# Shaping a nanobody against a DksA/TraR zinc finger protein

The target is a zinc finger DksA/TraR C4-type domain-containing protein from the Patescibacteria group.

Target sequence: METDKFKIKLEEEKARIESALSDIGERDPRNTENWDIKADDTSEVTFHDEVADRFEEMDERKATEFSLETELRAINDALTAIESGRYGQCQVCQKEIELDRLEANPSARTCKEHLDS

Starting nanobody, numbered sequentially along the chain: EVQLVESGGGLVQAGGSLRLFCAASGFPVIVGSMAWLRQAPGKRREWVADIDILKKTNYADSVKDRFTISRDNAKNTVSLQMNSLKPEDTAIYFCARGGGLFAPGYDDPDSVYDYWGQGTQVTVSS

Co-folded model of the target and the binder:
Amino acid sequence: METDKFKIKLEEEKARIESALSDIGERDPRNTENWDIKADDTSEVTFHDEVADRFEEMDERKATEFSLETELRAINDALTAIESGRYGQCQVCQKEIELDRLEANPSARTCKEHLDS
Amino acid sequence: EVQLVESGGGLVQAGGSLRLFCAASGFPVIVGSMAWLRQAPGKRREWVADIDILKKTNYADSVKDRFTISRDNAKNTVSLQMNSLKPEDTAIYFCARGGGLFAPGYDDPDSVYDYWGQGTQVTVSS
């Protein structure tokens, strides 16, 4: 299998994910300034809606971080598989993953028959 | 297990509005790319809109500025607000989950989307 195009896509996606993880960790202190969640602003006024919005945002942030980290691991595994000449094998049945599936998702680890395996 | 169930379809007059909902179970809607696609009678299924893990949205040219995709973490749903509806919007609308975190920009839906709902009918009368 010619893997050069998949390696390029995987490295681009890796960079996007690493940038997104960095942004989540540094998420705009200037926008946080508008909502100033630093605890000691001596503010006695915190609306319940603002607190609820913060909890929802934190919950989404955790889910987003987990998914990005999981995909980053899958990308690194795929890059390792390219280097070792094992790229494109379904981890369940050992058959070749469909080419169109790899073109859409180069970090895919299963063929279409084993999506949830 | 993983399940996507669309609702909110119906009959509406041209120029009207309709909001579709996709209820997901077995996974959180915010952890990947989610999409709406549609299939008119006798046509191939076509992509309508998607939203990726970073909340970036994309729309087909035919629906741009009229449709809005969104998601709700608390209800674990994805929605499609459809305004200024036209008869050519008549189709079965499907909710789908992509295999990757970001929108793939691909025309062949069978290769891009791993899970599909059963669809909800939208009919726009003249």
């Amino acid at each position: 299998m010619e893997t050069d195009k998949f390696k390029i896509k995987l490295e681009e996606e890796k960079a996007r994910i690493e940038s997104a993880l960095s942004d989540i960790g540094e998420r705009d202190p200037r926008n946080t300034e508008n909502w100033d969640i630093k605890a000691d602003d001596t503010s006695e006024v915190t609306f319940h809606d603002e607190v609820a919005d913060r909890f929802e945002e934190m919950d989404e942030r955790k889910a987003t971080e987990f998914s990005l980290e999981t995909e980053l691991r899958a990308i690194n595994d795929a890059l390792t598989a390219i280097e070792s000449g094992r790229y494109g094998q379904c981890q369940v049945c050992q058959k070749e993953i469909e080419l169109d599936r790899l073109e859409a998702n180069p970090s895919a680890r299963t063929c279409k028959e084993h999506l949830d395996s | 297990e993983v399940q996507l169930v669309e609702s909110g379809g119906g009959l509406v007059q041209a120029g009207g509005s309709l909001r579709l909902f996709c209820a997901a179970s077995g996974f959180p809607v915010i952890v990947g790319s989610m999409a709406w696609l549609r299939q008119a009678p006798g046509k191939r299924r076509e992509w309508v809109a998607d939203i990726d893990i970073l909340k970036k949205t994309n729309y087909a040219d035919s629906v741009k500025d009229r449709f809005t995709i969104s998601r709700d973490n608390a209800k674990n749903t994805v929605s499609l607000q459809m305004n200024s509806l036209k008869p050519e919007d008549t189709a079965i609308y499907f909710c789908a989950r992509g295999g990757g975190l970001f929108a793939p920009g691909y025309d062949d839906p069978d290769s891009v989307y791993d899970y599909w709902g059963q669809g909800t009918q939208v009919t726009v009368s003249s």

All structures and binding outcomes here are computed predictions, not measurements.

## CDR1 and CDR2 on the target's helices

Problem: Is the I30L/I53L variant predicted to bind worse than the starting design, our first reference?

Solution: No, they are comparable, so the reference stays. Binder I30 rests against target E60, and binder I53 against target T64 and L68. The variant cannot be placed reliably, so the leucines' contacts are unknown.

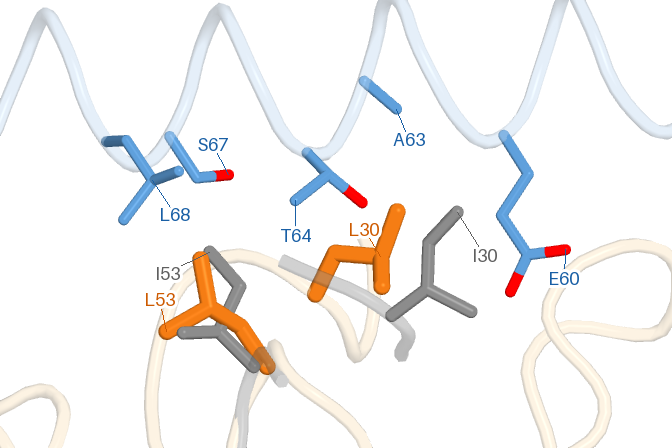
I30L and I53L near target E60, T64 and L68, with old side chains gray, new ones orange and target residues blue. The close-ups each come from a single predicted structure, whose polar contacts are dashed; only those that persist from model to model count as bonds in the text.

## Along CDR3

Problem: Determine whether predicted binding rises after Y106F and D114E.

Solution: No, it stays flat, and neither swap is kept. Binder Y106 has no consistent partner, while binder D114 forms a salt bridge with target R101 and touches target L115. Both swaps are chemically mild, but the variant's position is uncertain.

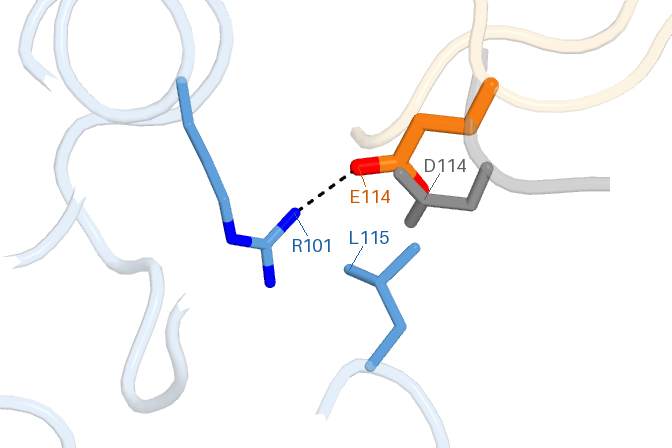
D114E beside target R101 and L115.

Problem: Is the L101V variant predicted to be the better binder here?

Solution: Yes, by far, and it becomes the reference. Binder L101 lies against target S67, L68 and E71, whereas valine keeps only E71. Elsewhere, binder D52 gains a salt bridge to target R16, and binder S111 a hydrogen bond to target D100. The shorter side chain may let the surrounding loops settle better.

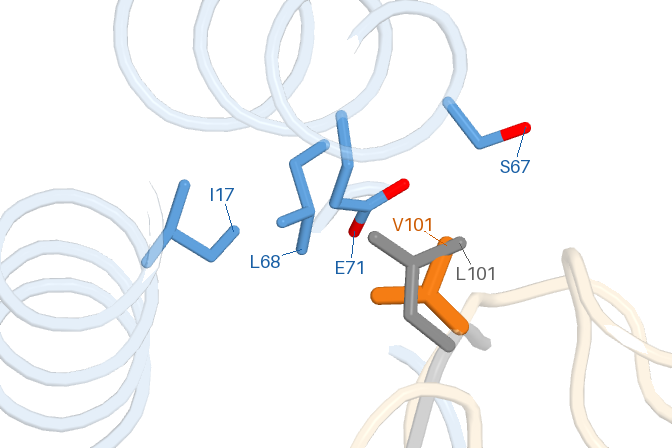
L101V among target I17, S67, L68 and E71.

Problem: Rate F102R for predicted binding: helps, hurts, or neutral?

Solution: It hurts badly and is dropped. The binder's F102 ring sits against target E13, R16 and I17, while arginine yields no dependable arrangement. A positive charge probably fits poorly beside R16 and nonpolar I17.

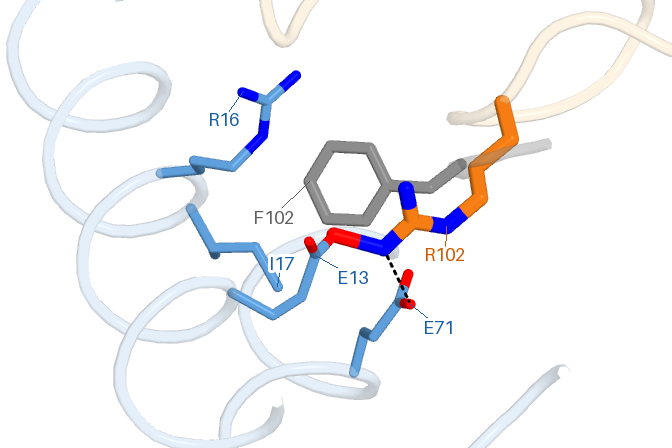
F102R near target E13, R16 and I17.

Problem: Can I order F102Y with D107S without expecting to lose binding?

Solution: No, predicted binding drops sharply, so the reference stands. Tyrosine adds a hydroxyl to the ring facing target E13, R16 and I17, and binder D107 has no regular contact to lose. Burying that hydroxyl may be costly, but the swaps come together and the modelled complex is uncertain.

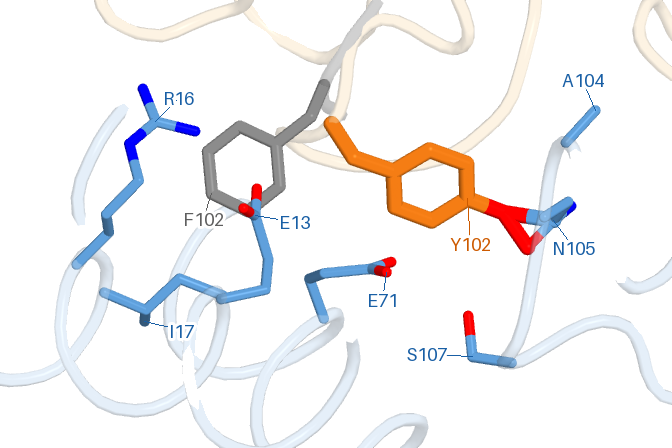
F102Y with target E13, R16, I17 and E71.

Problem: Is the P109R/S111N variant predicted to bind worse than the reference?

Solution: No, it is better, and both swaps carry forward. Binder P109 has no stable contact, but arginine reaches target D100 and forms a salt bridge with target E103. Binder N111 keeps serine's hydrogen bond to D100 and adds packing against target E98 and D100. Positive charge and hydrogen bond donors plausibly suit this acidic patch, though neither swap is tested alone.

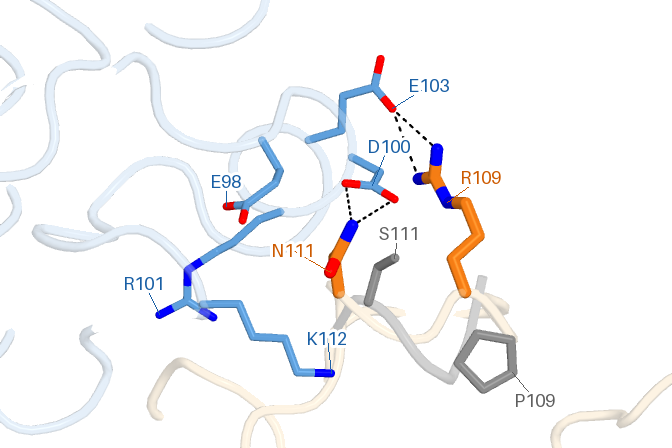
P109R and S111N facing target E98, D100 and E103.

## Around target A63 to L68

Problem: Determine whether predicted binding rises after V31D and G100Y.

Solution: No, it falls steeply, and both are discarded. Binder V31 contacts target A63 and S67, and binder G100 grazes target N105. The variant has no trustworthy placement, so buried charge at 31 and crowding at 100 both remain possible causes.

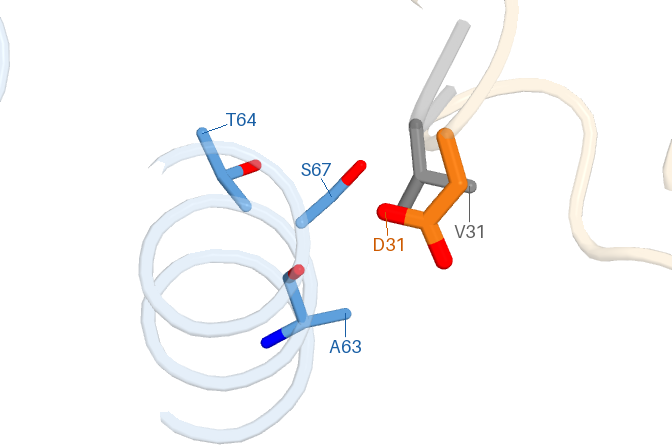
V31D, overlaid on the earlier design's pose, near target A63, T64 and S67.

Problem: Is the I53P variant predicted to bind better than the reference?

Solution: No, far worse, so isoleucine stays. Binder I53 nestles against target T64 and L68, whereas proline only brushes T64 and S67. Binder V31 also loses target A63, and binder D52 its bridge to target R16. Proline probably both removes nonpolar packing and distorts the loop.

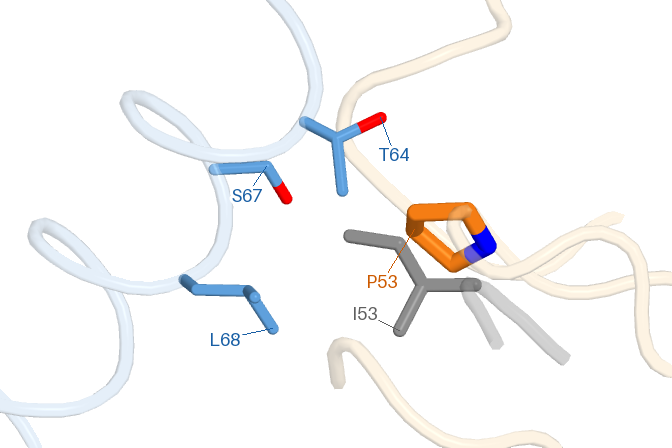
I53P beside target T64, S67 and L68.

## CDR3 near target R101 and L115

Problem: Rate the predicted effect of D114Y: helps, hurts, or neutral?

Solution: It hurts greatly and is not kept. Tyrosine lies against target K112 and L115 but gives up aspartate's salt bridge to target R101. Binder R109 also loses target D100 and E103. Aromatic packing seems a poor substitute for the charge pair.

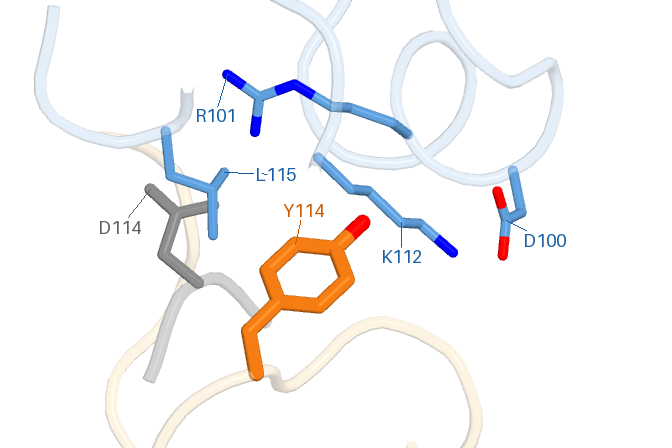
D114Y among target R101, K112 and L115.

Problem: Can I order G99S together with D114Y and expect binding to hold?

Solution: No, a large drop is predicted, and both are set aside. Binder S99 retains glycine's backbone hydrogen bond to target N105, but binder Y114 again lacks the bridge to target R101, and binder V31 loses target A63 and S67. Since D114Y does heavy damage alone, this says little about serine beyond its failure to compensate.

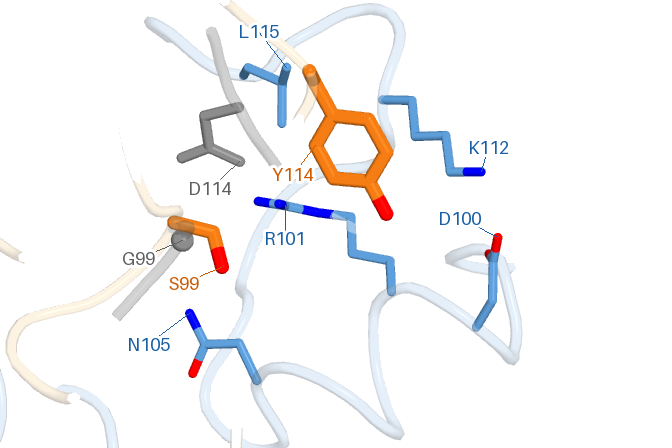
G99S and D114Y with target R101, N105, K112 and L115.

## Loops facing target R16, E60 and N105

Problem: Is the D52E variant predicted to bind worse than the reference?

Solution: Yes, much worse, so aspartate remains. Binder D52 pairs with target R16, while the glutamate variant finds no convincing position. The charge is unchanged, which suggests that side chain length matters here.

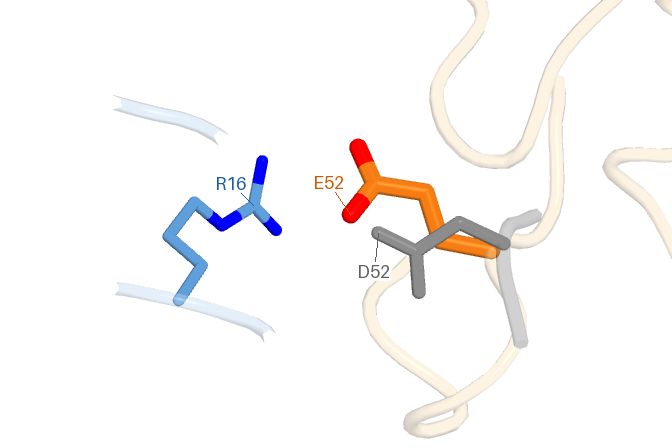
D52E, overlaid on the earlier design's pose, beside target R16.

Problem: Determine whether modelled binding rises after I30R and G100Q.

Solution: No, it falls, and the reference holds. Binder position 30 shifts from target E60 to A63, and binder Q100 meets target N105 more fully than glycine does. However, binder V31, D52 and L54 lose target A63, R16 and A20, respectively. Those losses may outweigh the gain, though neither swap can be singled out.

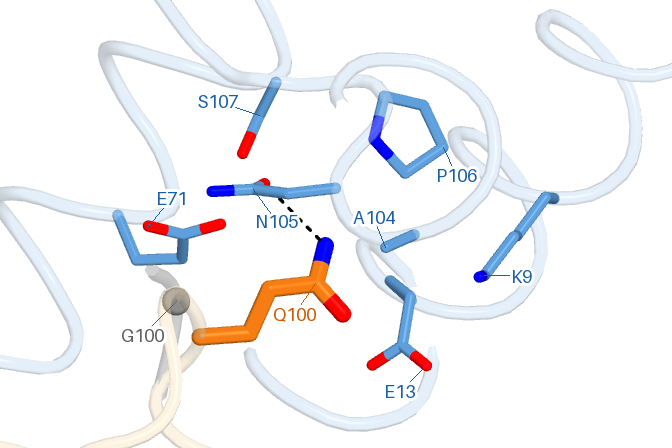
G100Q near target A104, N105 and P106.

## Around target A104 and E60

Problem: Is the V112A/D114E variant predicted to be the better binder here?

Solution: Yes, and it becomes the reference. Binder A112 only skims target A104, where valine packs, and binder E114 preserves the bridge to target R101 and the contact with target L115. Binder V101, P104 and N111 gain packing against target S67, A104 and R101, respectively, while binder V31 loses S67. CDR3 may sit more snugly, but the credit belongs to the pair.

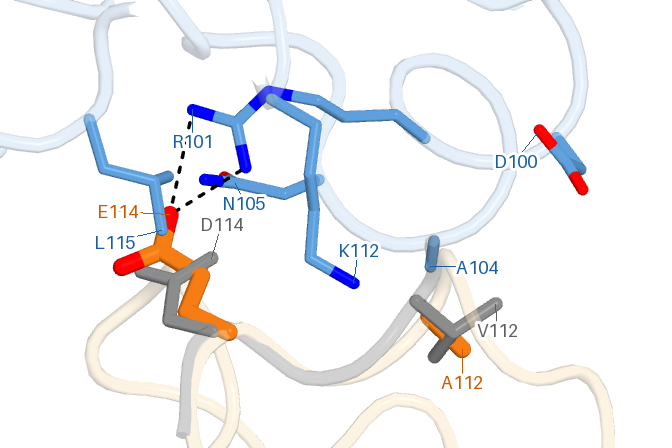
V112A and D114E near target R101, A104 and L115.

Problem: Rate A103G for predicted binding: helps, hurts, or neutral?

Solution: It is neutral and is not adopted. Binder A103 has no lasting contact, and glycine just reaches target A104. Binder K55 gains a salt bridge to target E60, perhaps offsetting the hydrogen bonds lost from binder N73 and G99 to target E60 and N105.

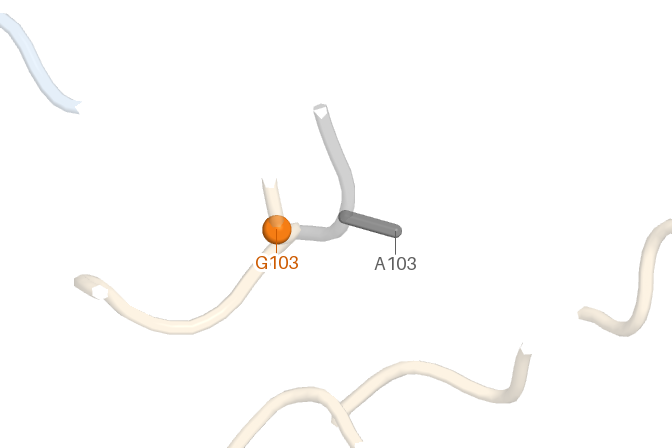
A103G, with no target residue close enough to draw.

Problem: Can I order I30F without expecting to lose binding?

Solution: Yes, predicted binding holds steady, and the reference is unchanged. Phenylalanine keeps isoleucine's contact with target E60 and adds target A63, while target S67 trades binder V101 for binder V31. The larger side chain brings no evident advantage.

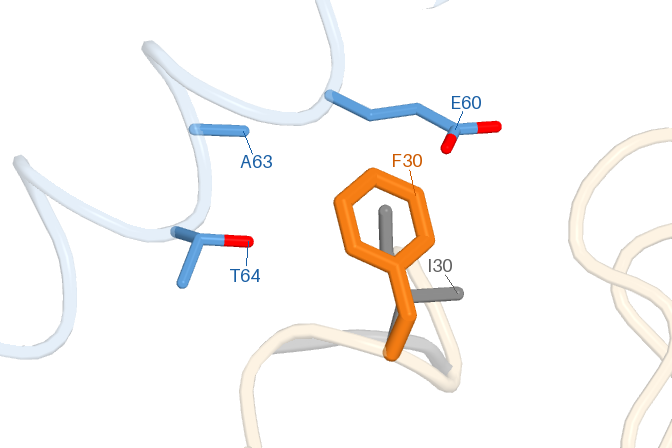
I30F beside target E60, A63 and T64.

## The whole interface

The best design carries L101V, P109R, S111N, V112A and D114E. Its interface is confidently modelled, and it is predicted to bind far better than the start.

Final sequence: EVQLVESGGGLVQAGGSLRLFCAASGFPVIVGSMAWLRQAPGKRREWVADIDILKKTNYADSVKDRFTISRDNAKNTVSLQMNSLKPEDTAIYFCARGGGVFAPGYDDRDNAYEYWGQGTQVTVSS

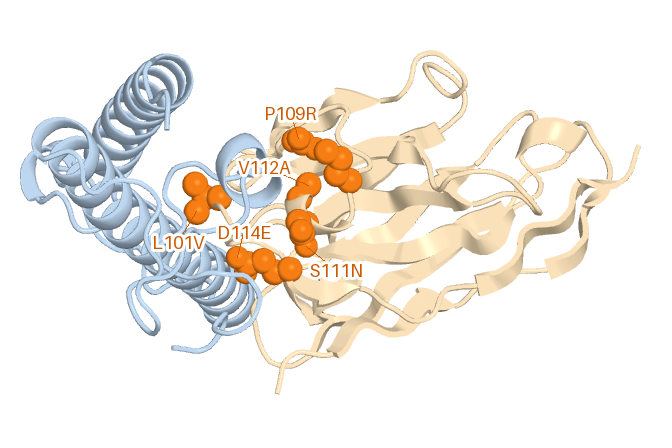
The final complex, with the target pale blue, the binder pale orange and side chains that differ from the start as orange spheres.

Against the target's helices, the predictions favor nonpolar binder side chains: compact V101 by target S67 and E71, aromatic F102 by target E13, R16 and I17, and I53 by target T64 and L68. They also favor matched charges, with a short aspartate at binder 52 for target R16 and either acidic residue at binder 114 for target R101. Binder R109 and N111, as a pair, suit the acidic patch around target D100 and E103.

Binder position 30 tolerates phenylalanine, and 103 glycine. The predictions argue against arginine at 102, proline at 53, glutamate at 52 and tyrosine at 114. They also disfavor F102Y with D107S, and a new CDR1 charge combined with a larger residue at binder 100, though those swaps are seen only in pairs.